Engineer: The target is a phage tail assembly chaperone from Ralstonia solanacearum, possibly a single domain, and the binder is a nanobody.

Target sequence: MSFKIALSETYRAPVEVTLPNEAGEAETSEFTAVFRRCTTTQLTELAEKSPRLVMAEVLAGWDGLVNGDGTAVPVTVDTRAALLEIPQALQALNQSFWTSVSTARAKN

Starting nanobody: QVQLQESGGGLVQAGGSLRLSCTASGRTSKFLFMGWFRQAPGKDREFVAAIMANGNYTDNAGSVKGRFTISRDNAKNTVYLQMNSLKPEDTAVYYCAAKSGVIIRLESDYDYWGQGTQVTVSS

Predicted starting complex, target first:
């Protein structure tokens, strides 16, 4: 496939989050983040910001994030804010974002 | 105008630990990443680890994951590589590098390089 100069505004990246469950055992969850594409200039500016400020600018949505009852967590202002208040989720999102832009690898 | 100065290399026994330091001077505000590469005799230079200038993202090569930790002290403009559980195959010249671009694993994308520091791990 040829490189397209007019790329989509967003792209998807995997996120892996590990949290203790109610019994204190580590549980690992996966979901897909939707990130905004950034120019080189924007990435330079984001590199000076905290993970929370970076996610505030680039996290556009997600797929595969579920509630305890298995229902999907919709993408809203409130759910996005709640997600970013979970320290392990914020760190996992930040890791996913910078990996996606800094390694620039094609996935099979 | 920009200089990177490594320190902390030396001889260590297998299983031991060593901490490398890299201090940046000059016009360093343009760096997005600082990191470490290494070159063993007869081999190509390879990526070891990188850290974002504000310290909020790190990446490690798989061969050193869990054993090496990159960190930084922004007040001292210094990046550290803590090397634990050292193996003879970690023997190499370790180079500090810095860049303004966002691709961190390709050595061709790094604009500034230190002179290197030898790490020798004896069995």
């Amino acid at each position: 496939m040829s490189f397209k100069i007019a790329l989509s505004e967003t792209y998807r990246a995997p996120v892996e989050v590990t949290l203790p469950n109610e019994a204190g055992e580590a549980e690992t969850s996966e979901f897909t983040a939707v990130f905004r594409r950034c120019t080189t200039t924007q990435l330079t500016e984001l590199a000076e910001k905290s993970p929370r400020l970076v996610m505030a600018e680039v996290l556009a949505g997600w797929d595969g994030l579920v509630n305890g009852d298995g229902t999907a967590v919709p993408v809203t202002v409130d759910t996005r804010a709640a997600l970013l208040e979970i320290p392990q989720a914020l760190q996992a999102l930040n890791q996913s974002f910078w990996t996606s832009v800094s390694t620039a690898r094609a996935k099979n | 105008q920009v200089q990177l100065q490594e320190s902390g290399g030396g001889l260590v026994q297998a299983g031991g630990s060593l901490r490398l330091s890299c201090t940046a001077s000059g016009r360093t505000s343009k760096f997005l990443f600082m990191g470490w590469f290494r070159q063993a005799p007869g081999k190509d230079r390879e990526f070891v680890a990188a850290i974002m200038a504000n310290g909020n993202y790190t990446d490690n090569a798989g061969s050193v994951k869990g054993r090496f930790t990159i960190s930084r002290d922004n007040a001292k403009n210094t990046v550290y590589l803590q090397m634990n559980s050292l193996k003879p195959e970690d023997t190499a010249v370790y180079y500090c590098a810095a860049k303004s671009g966002v691709i961190i694993r390709l050595e061709s994308d790094y604009d500034y390089w230190g002179q290197g520091t030898q790490v020798t791990v004896s069995s």

Which site are we looking at?

Analyst: A mostly helical surface, formed by target residues between L43 and P51 and between N94 and R105. Numbering runs sequentially along each chain, with no antibody scheme. All structures and binding changes here are computed, not measured.

Engineer: What happens to affinity with Y57F in the binder's CDR2? The starting design has no reliable pose, so Y57's contacts are unknown.

Analyst: Predicted affinity holds steady. The pose remains uncertain without the hydroxyl, and the starting design stays the baseline.

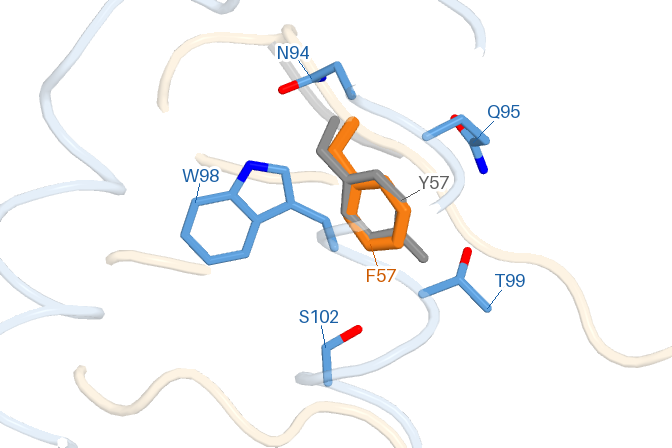
Y57F near target Q95, W98 and T99, with the old side chain gray, the new one orange and target residues blue. These views use one predicted model apiece and draw its polar contacts as dashes; some don't hold up in repeat predictions, and the text doesn't count them.

Engineer: Can I order L32E in CDR1 with I103T in CDR3 without losing binding? Neither old residue has dependable contacts.

Analyst: No, predicted binding drops. Both edits make a hydrophobic side chain polar, but with no trustworthy pose, contacts cannot explain the loss.

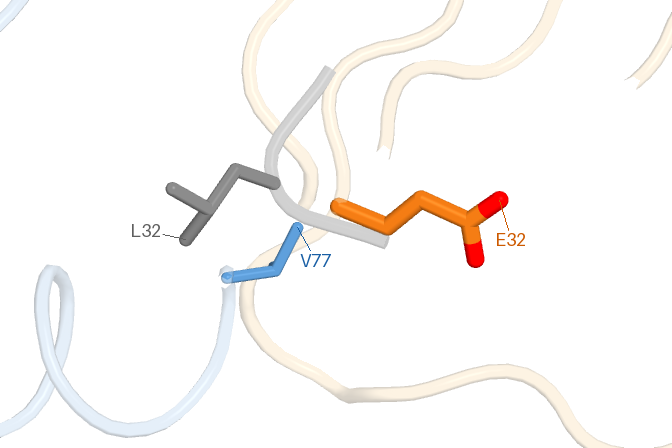
L32E near target V77, with the old binder laid onto the new pose.

Engineer: How does L32I with N56I in CDR2 fare? Again, the old contacts are unknown.

Analyst: Decline, as modelled. This mutant cannot be placed confidently either, so the cause is unclear and the baseline stands.

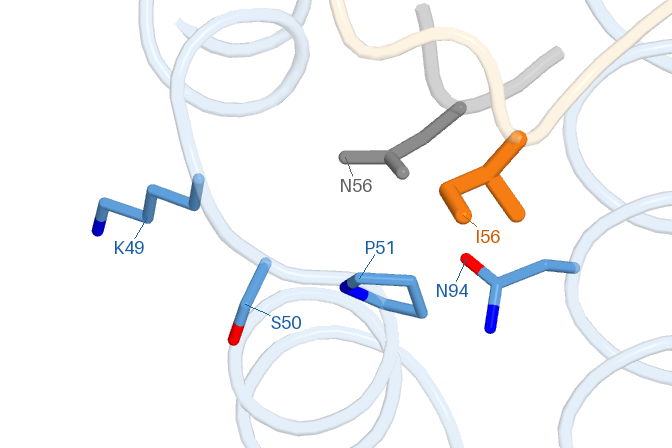
N56I beside target K49, S50, P51 and N94.

Engineer: What does I103F do to affinity, with I103 still lacking a known partner?

Analyst: Predicted affinity rises, and this becomes the baseline. A credible pose emerges, with binder F103 against target R105. An aromatic face can lie along an arginine side chain, which may help settle CDR3.

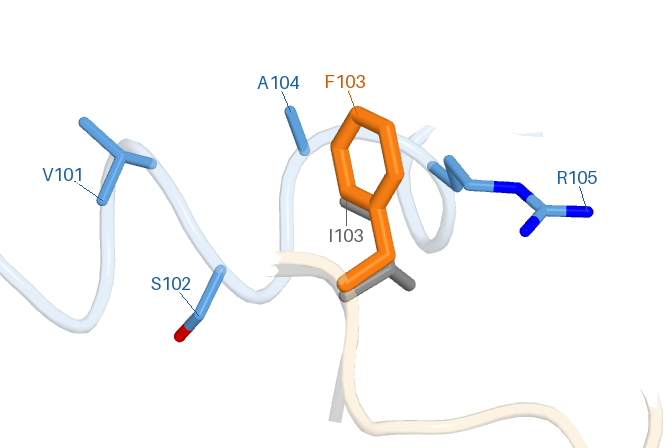
I103F with target V101, S102, A104 and R105.

Engineer: Can I safely order Y57F with K99L in CDR3? Binder Y57 now touches target Q95, W98 and T99, hydrogen bonding to T99's side chain and backbone. Binder K99 has no stable contact.

Analyst: Yes, binding is predicted to improve, and both edits carry forward. F57 keeps the packing without the hydrogen bonds, L99 has no stable partner, and binder I104 leaves target T103. These contacts don't explain the gain, and neither edit is isolated on this baseline.

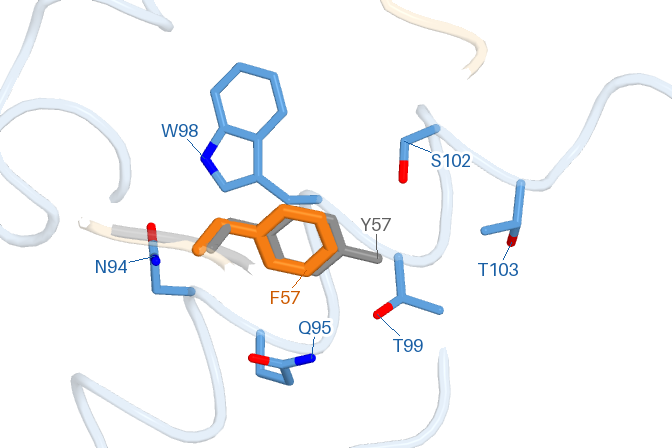
Y57F among target Q95, W98, T99 and T103.

Engineer: Binder V102 in CDR3 rests against target L43. A verdict on V102T?

Analyst: Decline, and a large predicted one. Threonine has nearly valine's shape and still reaches L43, so the likely cost is placing a hydroxyl against a hydrophobic surface. Valine stays.

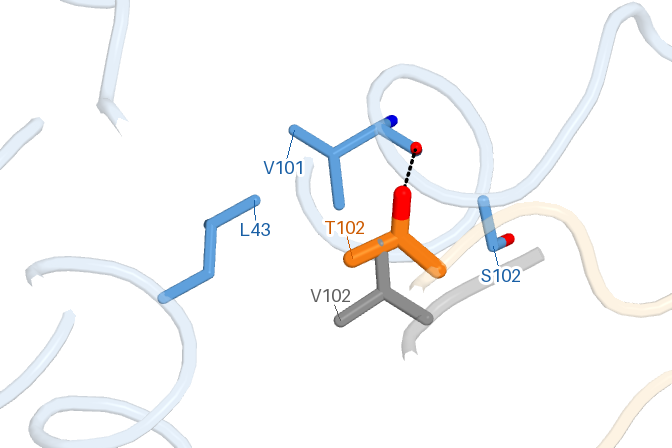
V102T beside target L43, V101 and S102.

Engineer: Binder N56 touches target P51, and its backbone hydrogen bonds to target N94. How does affinity respond to N56F?

Analyst: It rises in the prediction, so F56 joins the baseline. It keeps both interactions and also covers target S50, while binder D109 gains contact with target R105. The ring probably offers proline a better nonpolar partner. Hydrophobicity alone may not suffice, given the earlier mutant containing N56I.

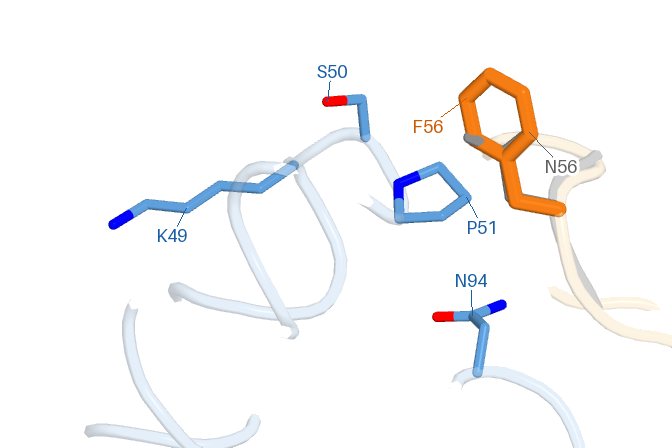
N56F with target K49, S50, P51 and N94.

Engineer: Can I order N54R with R105D without worry? Binder N54 in CDR2 hydrogen bonds to the backbone of target A47 and K49. The binder's own R105, in CDR3, touches target T103.

Analyst: No, binding is expected to drop, so the pair is set aside. R54 forms a salt bridge with target E48, and D105 bonds to the backbone of target A104 and R105. However, binder F103 and L106 both lose target R105, and L106 also loses target K107, which may outweigh the additions.

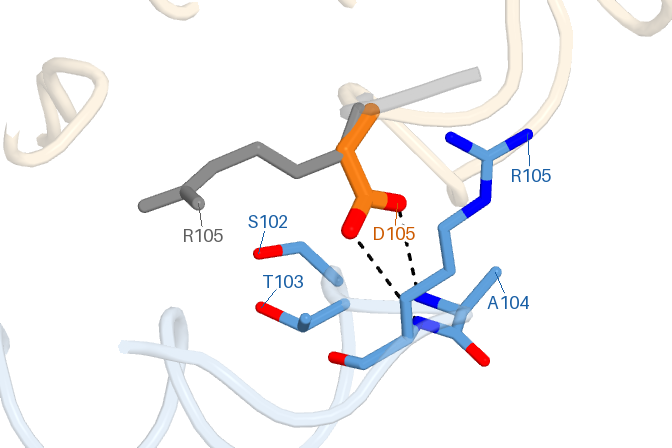
Binder R105D near target S102, T103, A104 and R105.

Engineer: Give me a verdict on L32V with N54R. Binder L32 lies against target T44 and A47, and N54 has those same bonds to the target backbone.

Analyst: Improvement, by prediction, and both enter the baseline. V32 keeps only T44, R54 pairs with target E48, and binder G55 gains a backbone hydrogen bond with target A47. The charge pairing plausibly helps, though neither edit appears alone.

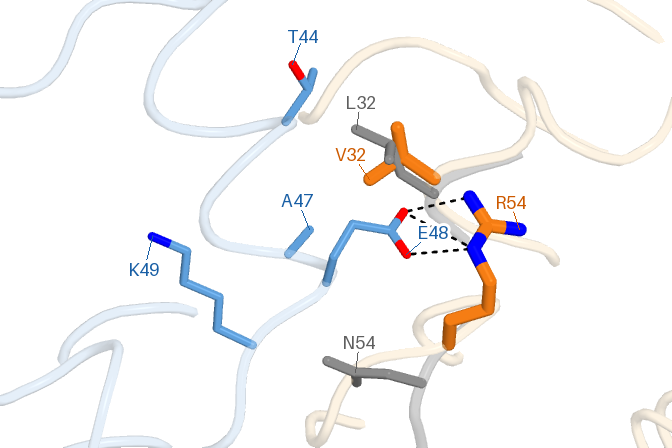
N54R and L32V with target T44, A47, E48 and K49.

Engineer: What happens to affinity with R105D plus D109E in CDR3? Binder R105 touches target T103, while binder D109 lies against target R105 in a salt bridge.

Analyst: Predicted affinity falls. D105 takes up a salt bridge with target R105, but E109 has no lasting contact, and binder V102 loses target V101. Moving the negative charge seems a poor substitute for the baseline's arrangement.

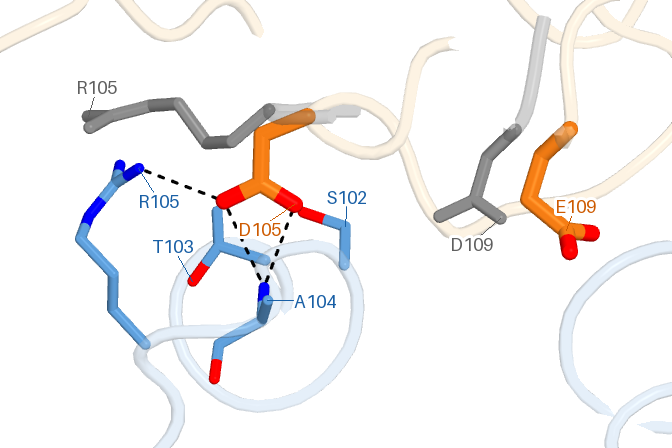
Binder R105D and D109E with target T103, A104 and R105.

Engineer: Could I order F103I with R105D and keep binding? The old residues touch target R105 and T103, respectively.

Analyst: No, modelled binding drops sharply. I103 sits against target S102 instead. Binder D105 and D59 form salt bridges with target R105, yet binder L106 loses it and G55 loses its backbone bond. Added charge pairs apparently cannot replace what is lost.

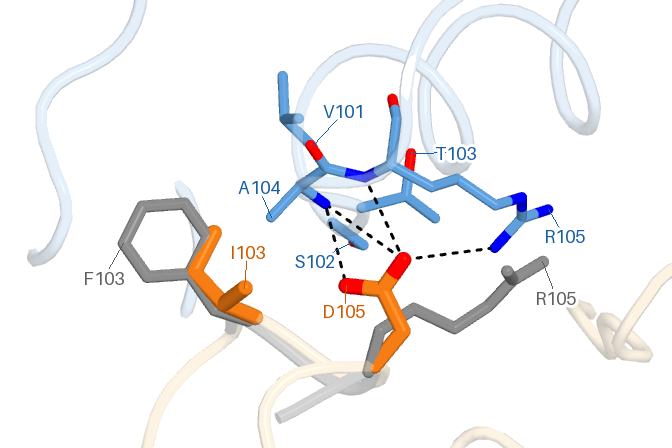
Binder R105D and F103I with target S102, T103, A104 and R105.

Engineer: And a verdict on R105D alone, replacing the arginine that touches target T103?

Analyst: Decline, in the prediction. D105 keeps T103 and bonds to the backbone of target A104 and R105, but binder F103 and L106 lose that arginine. Every mutant with this aspartate loses some other contact with target R105, suggesting that it disturbs how CDR3 holds that residue. The baseline is unchanged.

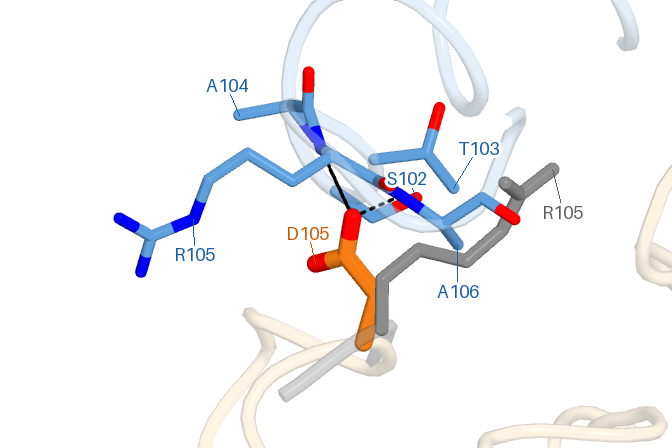
Binder R105D alongside target residues S102 through A106.

Engineer: Binder I104 nestles against target S102, and their backbones share a hydrogen bond. What does I104S do to affinity?

Analyst: Computed affinity falls steeply, and the pose is no longer reliable. Serine could make the same backbone bond, so isoleucine's branched, nonpolar bulk probably holds the loop in position for it.

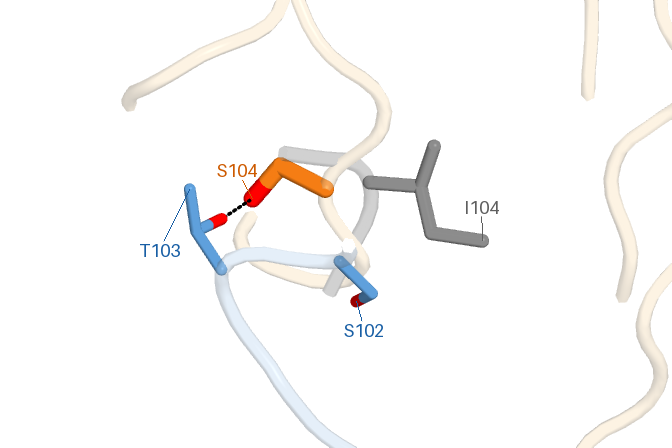
I104S beside target S102 and T103.

Engineer: Is D109G safe to order? It replaces the binder aspartate paired with target R105.

Analyst: No, expected binding drops. G109 makes no stable contact, binder F103 and L106 lose target R105, and binder V102 loses target V101. The salt bridge may position the arginine for its other partners, and glycine may also loosen the loop.

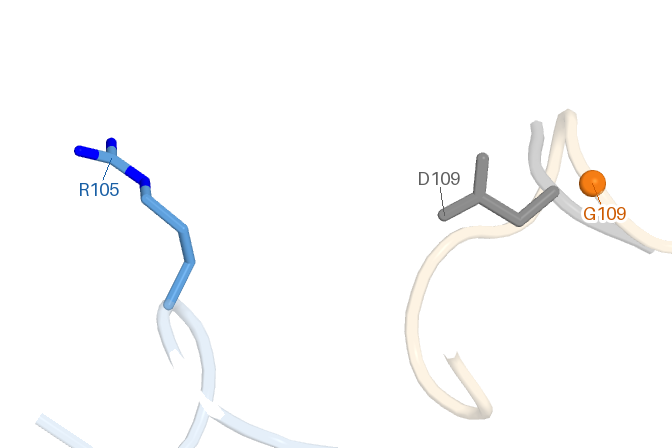
D109G with target R105.

Engineer: Binder S100 in CDR3 only grazes target T44. A verdict on the effect of S100R?

Analyst: None, or nearly so, as modelled. Arginine also just brushes T44 and apparently finds nothing useful there. The baseline keeps serine.

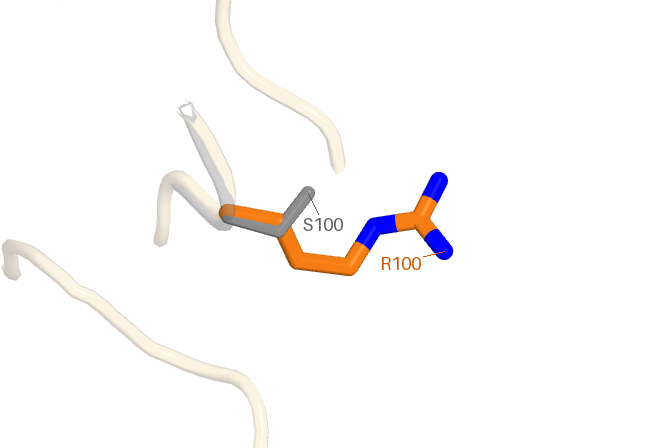
S100R, with no target residue close enough to be drawn.

Engineer: The backbone of binder T58 in CDR2 hydrogen bonds to target Q95. Where does affinity go with T58S?

Analyst: It holds steady in the prediction. Serine keeps that backbone bond, so threonine's methyl group seems dispensable. The edit is not carried forward.

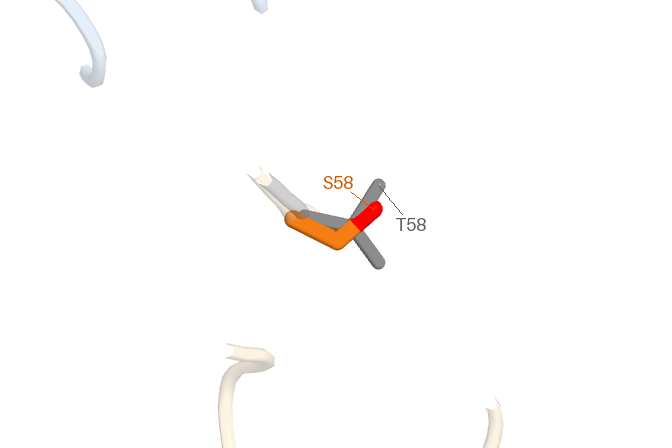
T58S, with no target residue within drawing range.

Engineer: Can I order F103I with L106D without losing binding? Both old CDR3 residues lean on target R105.

Analyst: No, predicted binding weakens. I103 only skims target V101 and S102, and D106 finds no lasting partner despite its opposite charge to the arginine. Lost nonpolar packing is the likely cause, though the edits' shares are unknown.

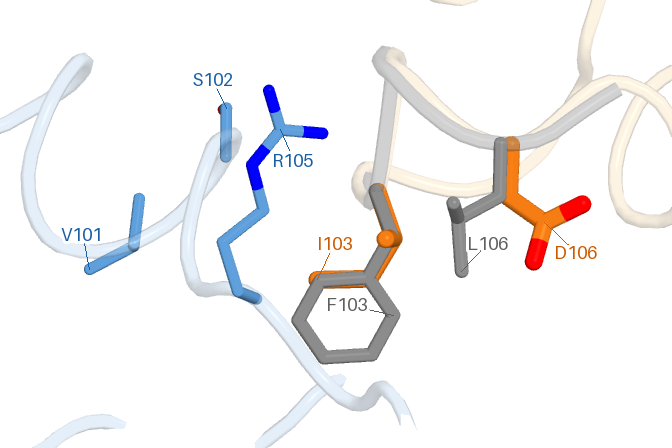
F103I and L106D with target V101, S102 and R105.

Engineer: A verdict on the effect of S100P with V102F? Binder S100 brushes target T44, and V102 contacts target L43 and V101.

Analyst: None, essentially, in the prediction, so the baseline stays. P100 has no stable contact. F102 keeps both partners and adds target W98, while binder R105 loses target T103. The patch seems to accept a larger hydrophobic residue, at least alongside the proline.

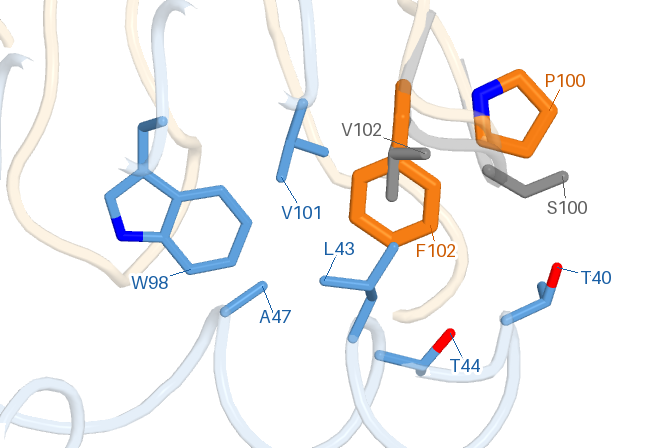
V102F and S100P with target L43, T44, W98 and V101.

Engineer: Which design is best overall?

Analyst: The baseline carrying L32V, N54R, N56F, Y57F, K99L and I103F. It is predicted to bind far better than the start, with a confidently modelled interface.

Final sequence: QVQLQESGGGLVQAGGSLRLSCTASGRTSKFVFMGWFRQAPGKDREFVAAIMARGFFTDNAGSVKGRFTISRDNAKNTVYLQMNSLKPEDTAVYYCAALSGVFIRLESDYDYWGQGTQVTVSS

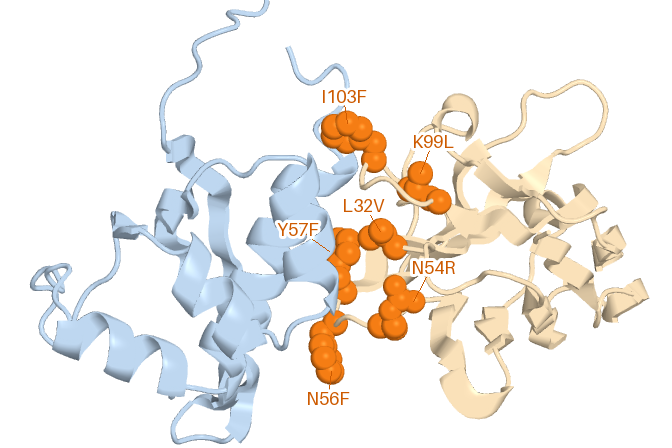
The final complex, with the target pale blue, the binder pale orange and side chains that differ from the start as orange spheres.

Engineer: So what does this target want from a binder?

Analyst: The predictions favor a CDR3 that surrounds target R105 with an aromatic residue at binder position 103, aspartate at 109 and, less certainly, leucine at 106. They also favor a nonpolar side chain at binder 102 against target L43 and V101, and isoleucine at binder 104, where the backbone pairs with target S102.

In CDR2, they favor phenylalanine at 56 over target S50 and P51. The ring at binder 57 covers target Q95, W98 and T99, binder M52 meets target A47 and W98, and binder R54 pairs with target E48. The edits at binder 32, 54, 57 and 99 come with gains only in pairs, so their individual value is uncertain. Binder 58 and 100 tolerate the changes tried.

The predictions most clearly disfavor small polar residues at binder 102 and 104, followed by aspartate at binder 105 and removal of D109. New salt bridges to target R105 do not appear to pay when they cost the packing around it.